What makes a nanobody a better binder for bacterial uS11: a walk through one design run

The target is the small ribosomal subunit protein uS11 from Bacteria, and the binder is a nanobody.

Target sequence: MARPQRTRRDRRTARKEKKNVPTGQVHIHASFNNTIVTITDLQGNTLCWASSGSAGFKGSRKSTPFAGQLAAQSAAQTARADFNMREVDVFVKGPGPGRESSVRSVQAAGLIVRSITDITPLPHNGCRPPKKRRV

Starting nanobody: QVQLQESGGGSVQAGGSLRLSCVASGSILRFNRMDWYRQAPGKQRELVAGIWRIGVTNYGDFVKGRFTISRDNAKNTVYLQMDSLKPEDTAVYYCAAGRNPRIGGPMDYWGHGTQVTVSS

Computed backbone of the complex, before any changes:
Amino acid sequence: MARPQRTRRDRRTARKEKKNVPTGQVHIHASFNNTIVTITDLQGNTLCWASSGSAGFKGSRKSTPFAGQLAAQSAAQTARADFNMREVDVFVKGPGPGRESSVRSVQAAGLIVRSITDITPLPHNGCRPPKKRRV
Amino acid sequence: QVQLQESGGGSVQAGGSLRLSCVASGSILRFNRMDWYRQAPGKQRELVAGIWRIGVTNYGDFVKGRFTISRDNAKNTVYLQMDSLKPEDTAVYYCAAGRNPRIGGPMDYWGHGTQVTVSS
């Protein structure tokens, strides 16, 4: 009979000092093949991320709403636990099926969503006035 | 130019229900967010509910699960189902639409409002 490993994963000794980032950004890239959720500070520096691939989904399963949901949940939970994040601005790019489910998961994980901006390039009327890029 | 027209307001007794509608003169998918606001006499206008183009919703704290925002894109209409109404819900309710607002921030278009009166 083996005694259970008593190591609740000795990784709790942080290898780096946690930053306190109460307000950040969530960047969701929902491509046809994959959903990637990246959480940054307000300056765009990456703090954590997850993807439907890193959650173990393969092939067509990576492009499901559920895979996007799990990716967003994982990243958001990490942001809250490791960076004490409270509020976010959400940026969504791409037409993939994980769009809405990923944003819902960010909310469900307890982050306060201040805004949601769809930055997907839209091929509206090919003749547009000069473009404005203010991100 | 977009026009928003509210309907469905009226008088109801406490505990009752009303369903507000807001019809847009064009596709509501051109707006990233649509909101319902309310304003009682002598009070500041406050957010009741909002819905983002991708379908995510938000509610004012006072709603406490009593109201539901929804939409029908084919009809270019946003709805507010109001249940368990209380006298303090008496206000003029406004529909608003914005291209890329923050929650509670400035909106680009406003309807004219519909009166909701809840008697005890």

Every structure and every outcome described here was computed, not measured at the bench, so whether any of these designs really binds is unknown.

The first variant carried two neighboring substitutions in CDR2, I54K and G55A. It is predicted to diminish binding by a large margin, so the starting design stayed as the incumbent. In that incumbent, I54 rested against the target's V103 and I116, a greasy patch, while the backbone of G55 made a hydrogen bond to the target's R104. With both changes in place, the model could not settle on a placement for the binder. A likely reason is that lysine brought a positive charge to a spot where isoleucine had met nonpolar side chains. What G55A added to the loss can't be separated out.

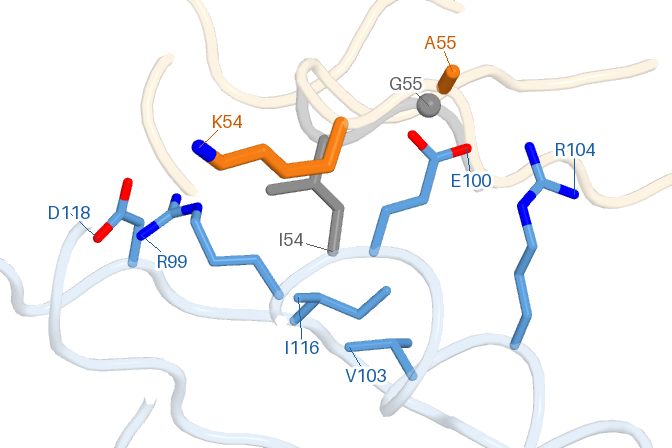
Close-up of I54K and G55A, laid onto the earlier design's pose, with the old side chains in gray, the new ones in orange and target residues R99, E100, V103, R104, I116 and D118 in blue. Throughout, dashed lines are the polar contacts of just the one model drawn; some don't hold up in repeat predictions, and the text doesn't count them.

The next variant kept to the same two positions but used I54S and G55R. By the model, it is less likely to bind than the incumbent, and it was not carried forward. Again I54's nonpolar contact with V103 and I116 was at stake, along with the G55 backbone hydrogen bond to R104, and again no reliable arrangement emerged. Serine is small and polar, so it probably offers little to that patch. The arginine at 55 would also have brought positive charge near the target's own R104, though the pair of changes hides which one mattered more.

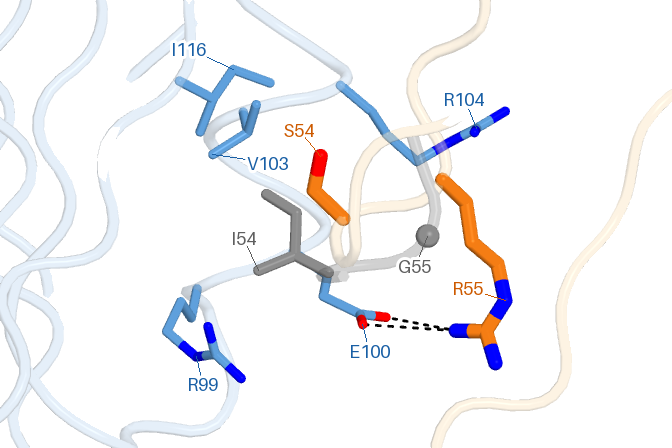
Close-up of I54S and G55R, with target residues R99, E100, V103, R104 and I116.

Then came I54K with V56N, both in CDR2. This pair is predicted to be strongly deleterious, and the incumbent held its place. Residues 54 and 56 of the binder both leaned on the target's V103 and I116, so together they formed a small nonpolar surface. The variant put a charged side chain at one position and a polar one at the other, and the predicted interface lost its definition. The simplest inference is that this patch of the target prefers nonpolar partners.

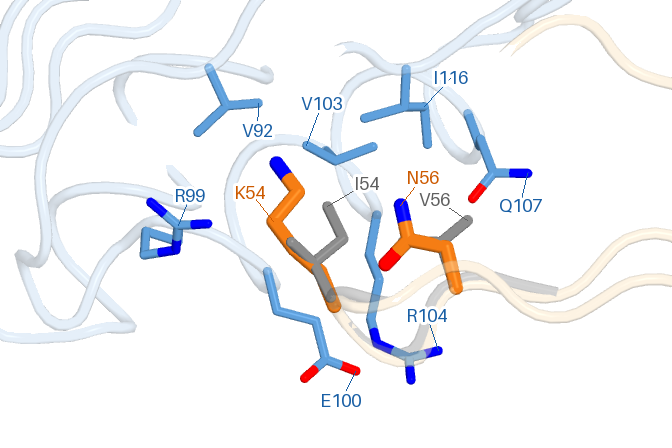
Close-up of I54K and V56N, laid onto the earlier design's pose, with target residues V92, R99, E100, V103, R104, Q107 and I116.

Attention moved to CDR3 with G98S and I103P. The variant is expected to reduce affinity, and neither substitution was kept. G98 had no lasting contact with the target. I103 did: its backbone was hydrogen-bonded to the backbone of the target's R114, and its side chain lay against that same arginine. The variant gave no dependable pose. Proline lacks the backbone N–H that other residues have and is unusually rigid, so it may have been a poor choice where the backbone itself was at work. G98S remains a possible contributor.

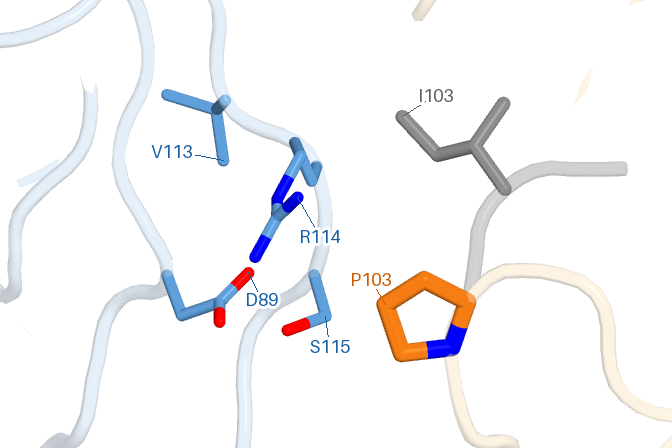
Close-up of I103P, laid onto the earlier design's pose, with target residues D89, V113, R114 and S115.

The following variant combined I54F in CDR2 with P101D and R102I in CDR3. A large predicted loss followed, and the incumbent was unchanged. I54 had its nonpolar contact with V103 and I116, P101 only grazed S115, and R102 formed a salt bridge with the target's D89 while sitting near the like-charged R114. Isoleucine at 102 cannot form that salt bridge, which is one plausible part of the loss. With all three changed together and no trustworthy pose to inspect, the blame can't be divided.

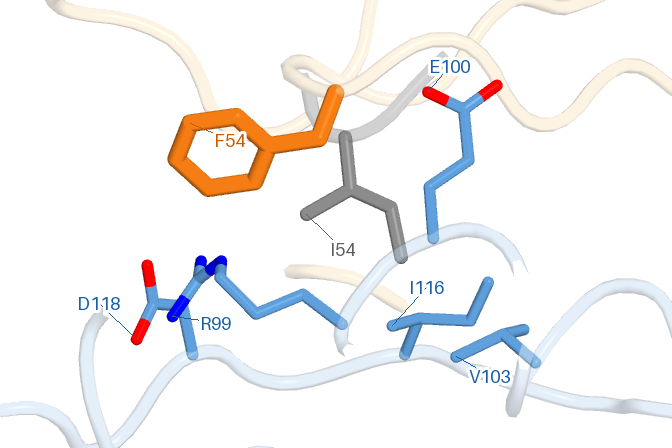
Close-up of I54F, laid onto the earlier design's pose, with target residues R99, E100, V103, I116 and D118.

R53K and R102E were tested next, one in CDR2 and one in CDR3. This variant is predicted to be deleterious, and it was set aside. R53 had made only slight contact with the target's D118, and lysine keeps its positive charge, so that swap looks mild on paper. R102E reversed the charge opposite D89, turning a salt bridge into a likely repulsion. That is a reasonable explanation, but it is still an inference, because the model found no firm placement.

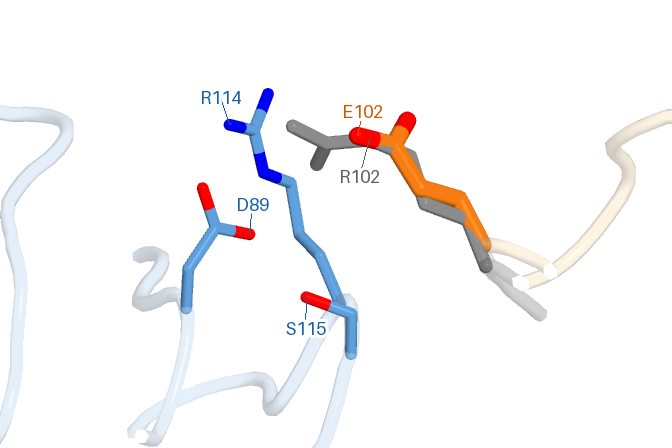
Close-up of R102E, with target residues D89, R114 and S115.

Another pair at the same positions followed: R53Y and R102I. By the model, this variant too is less likely to bind, and the incumbent carried on. The old contacts were those just described: a faint touch on D118 from R53, and from R102 the salt bridge with D89. Both substitutions removed a positive charge, and the variant had no confident arrangement. Losing the charge that faced D89 fits the result, though the tyrosine at 53 may have played its own part.

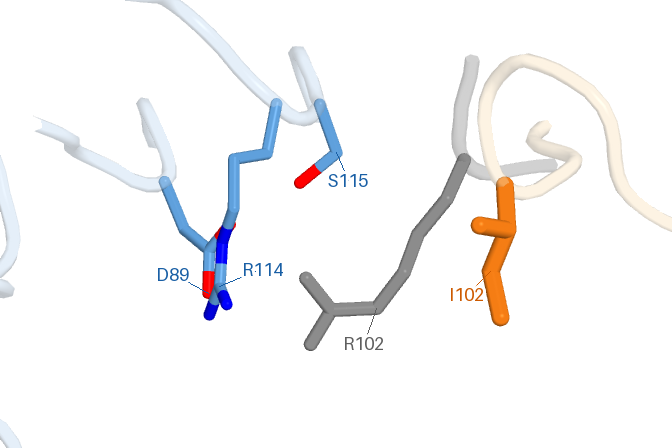
Close-up of R102I, laid onto the earlier design's pose, with target residues D89, R114 and S115.

Back in CDR2, the next variant had V56S and T57H. It is predicted to diminish binding greatly, and neither change was retained. V56 had been in nonpolar contact with V103 and I116, while T57 just reached the target's Q107. The modelled complex became uncertain. Serine is smaller and more polar than valine, so weaker contact with the nonpolar patch is a fair guess. Histidine's share is unknown, since it was never tried here without the serine.

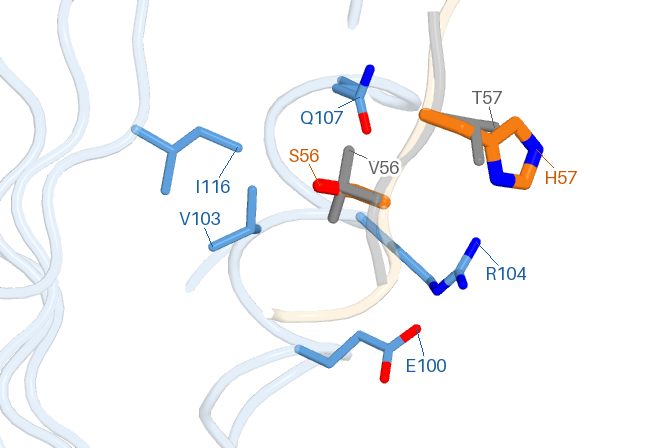
Close-up of V56S and T57H, laid onto the earlier design's pose, with target residues E100, V103, R104, Q107 and I116.

V56N returned in the next variant, this time alongside R102W. The expected affinity fell sharply, and the incumbent remained in place. V56 supplied nonpolar contact to V103 and I116, and R102 supplied the salt bridge with D89. Asparagine is polar and tryptophan carries no charge, so the variant probably gave up something suitable at both places. No settled pose was available to show how either new side chain would sit.

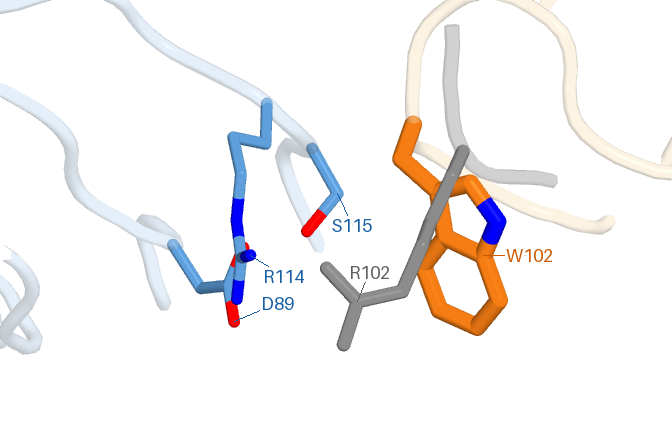
Close-up of R102W, laid onto the earlier design's pose, with target residues D89, R114 and S115.

I54F and V56A kept both CDR2 positions nonpolar. Even so, the variant is predicted to be deleterious, and the incumbent survived. The original isoleucine and valine shared the target's V103 and I116. Phenylalanine is larger than isoleucine and alanine is smaller than valine, so polarity alone does not account for this loss. Perhaps size matters too, but the contacts can't confirm it, because the model never placed this variant with confidence.

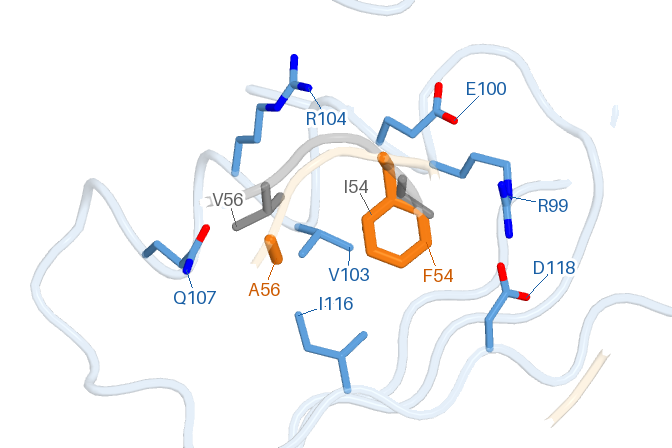
Close-up of I54F and V56A, with target residues R99, E100, V103, R104, Q107, I116 and D118.

Next came R30S in CDR1 together with I103A in CDR3. This variant is predicted to boost binding by a large margin, and it became the new incumbent, with both substitutions carried forward. Residue 30 had no steady contact with the target before or after. At 103, the side chain's contact with R114 went away, but the backbone-to-backbone hydrogen bond with R114 stayed. Elsewhere, I54 now met V92 and R99 instead of V103, and the G55 hydrogen bond to R104 was lost. Perhaps the smaller alanine let the loop settle while keeping its backbone bond. Still, the contacts alone don't explain so large a gain, and R30S may have helped.

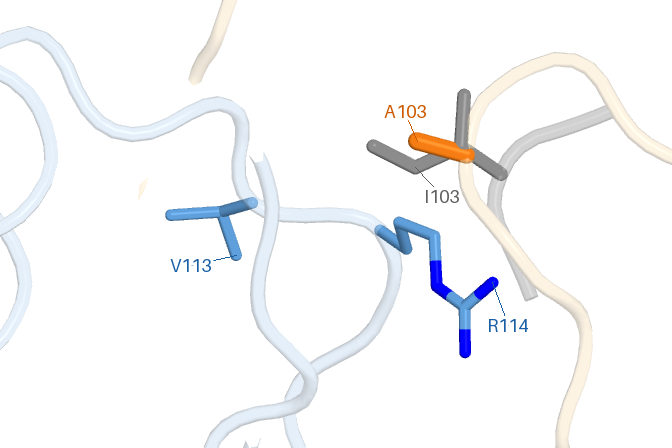
Close-up of I103A, with target residues V113 and R114.

On that new background, the next variant combined I54K, G55V and R102W. It is expected to reduce affinity severely, so the incumbent kept its place. I54 was now touching V92 and R99, G55 only brushed E100, and R102 lay against R114 despite their like charges. Lysine at 54 would bring its positive charge toward R99, a plausible source of trouble. The other two substitutions could have contributed as well, and the lack of a firm pose leaves the matter open.

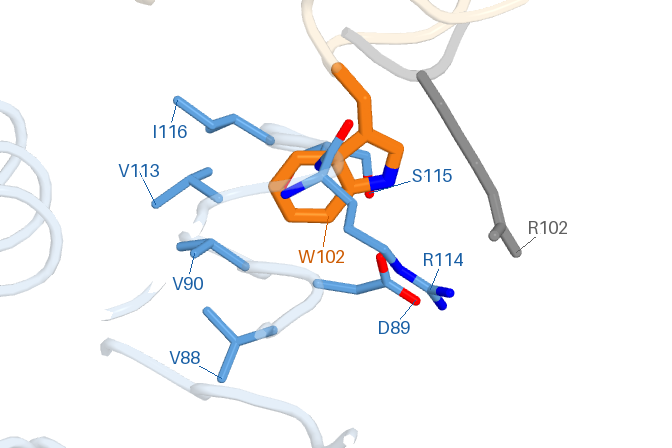
Close-up of R102W, laid onto the earlier design's pose, with target residues V88, D89, V90, V113, R114, S115 and I116.

The adjacent CDR2 positions 57 and 58 changed next, with T57Y and N58G. This variant is more likely to bind, by the model, and it replaced the incumbent, taking both substitutions with it. T57 and N58 had each made only marginal contact with the target's Q107. Y57 hydrogen-bonded to R104 and lay against it, and its backbone bonded to Q107, while G58 had no steady contact. Around them, the G55 backbone bond to R104 returned, P101 gained a backbone-to-backbone bond with I116, and W52 shifted from R114 to V113. A broad aromatic ring suits an arginine side chain, which probably helped, though N58G can't be ruled out as a contributor.

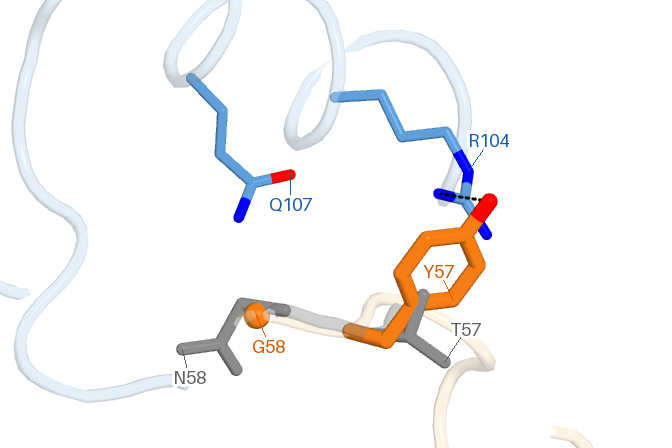
Close-up of T57Y and N58G, with target residues R104 and Q107.

The variant after that made Y57F, G58N and N100A, the second of these restoring the starting residue. A further predicted gain resulted, and all three changes passed into the new incumbent. F57 lost the tyrosine's hydrogen bond to R104 but still lay against that arginine and kept its backbone bond to Q107. Neither 58 nor the CDR3 residue 100 had steady contact before or after. V56 now also touched Q107. The ring, rather than the tyrosine's hydroxyl, may be what counts at 57, but the three changes were not tested apart.

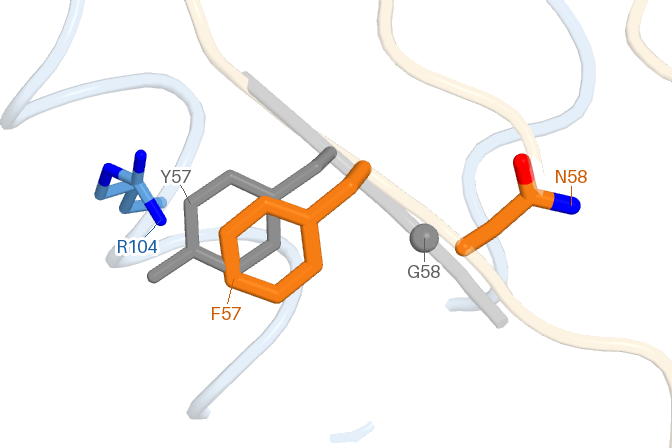
Close-up of Y57F and G58N, with target residue R104.

G55H and R102Q were then tried together. The pair is predicted to be highly deleterious, and the incumbent stood. G55's backbone was bonded to R104, and R102 sat near the like-charged R114. Histidine is far bulkier than glycine and may have crowded that spot. Removing the charge at 102 might have been expected to ease repulsion with R114, yet no benefit appeared, and the contacts don't say why.

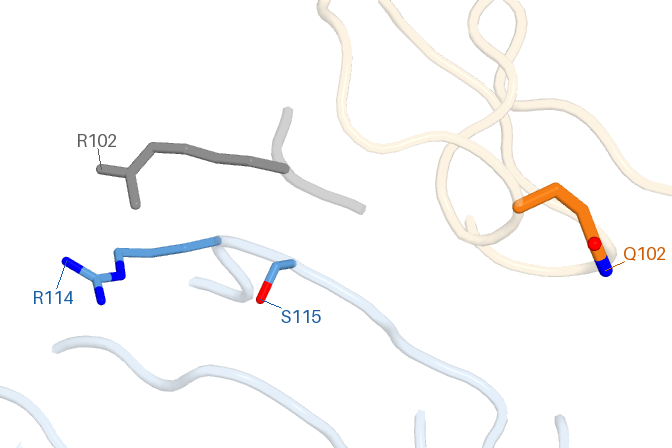
Close-up of R102Q, laid onto the earlier design's pose, with target residues R114 and S115.

The overall best is therefore the variant with F57, N58 and A100, which also carries S30 and A103 from before. Compared with the starting design, it is predicted to bind far better, and its modelled interface is confident.

Final design: QVQLQESGGGSVQAGGSLRLSCVASGSILSFNRMDWYRQAPGKQRELVAGIWRIGVFNYGDFVKGRFTISRDNAKNTVYLQMDSLKPEDTAVYYCAAGRAPRAGGPMDYWGHGTQVTVSS

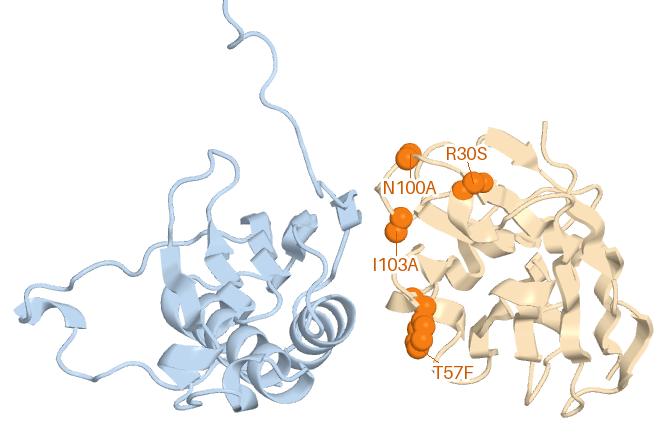
The whole final complex, with the target in pale blue, the binder in pale orange and the side chains that differ from the start shown as orange spheres.

So what does this face of uS11 want, as far as the predictions go? At its center is a nonpolar patch around V103 and I116, and the predictions favor isoleucine at 54 and valine at 56. Lysine, serine and phenylalanine at 54 all appeared in losing variants, as did asparagine, serine and alanine at 56. Polar or charged side chains look unwise there, and nonpolar replacements of a different size were no safer, although every one of these tests included another change.

Beside the patch, the predictions favor glycine at 55, whose backbone bonds to R104. Alanine, arginine, valine and histidine all came with losses, again never alone. At 57, a flat aromatic ring against R104 looks best: tyrosine and then phenylalanine were both part of gains. Histidine was part of a loss, but it was paired with V56S.

In CDR3, small alanine at 103 is favored, with its backbone bonded to R114, while proline is one to avoid. Arginine at 102 is worth keeping, since isoleucine, glutamate, tryptophan and glutamine all accompanied losses. The early salt bridge with D89 offers a partial reason, but the final interface shows only R114's like charge nearby, so that preference isn't fully explained. P101 also earns its place through its backbone bond to I116, and aspartate there was part of a loss.

Two further contributors were never varied: N32, whose side chain hydrogen-bonds to the backbone of I116, and W52, which spreads over V113, R114, S115 and I116. The predictions give no reason to disturb them. The changes at 30 and 100 came along with gains but touched nothing steadily, so their value remains uncertain.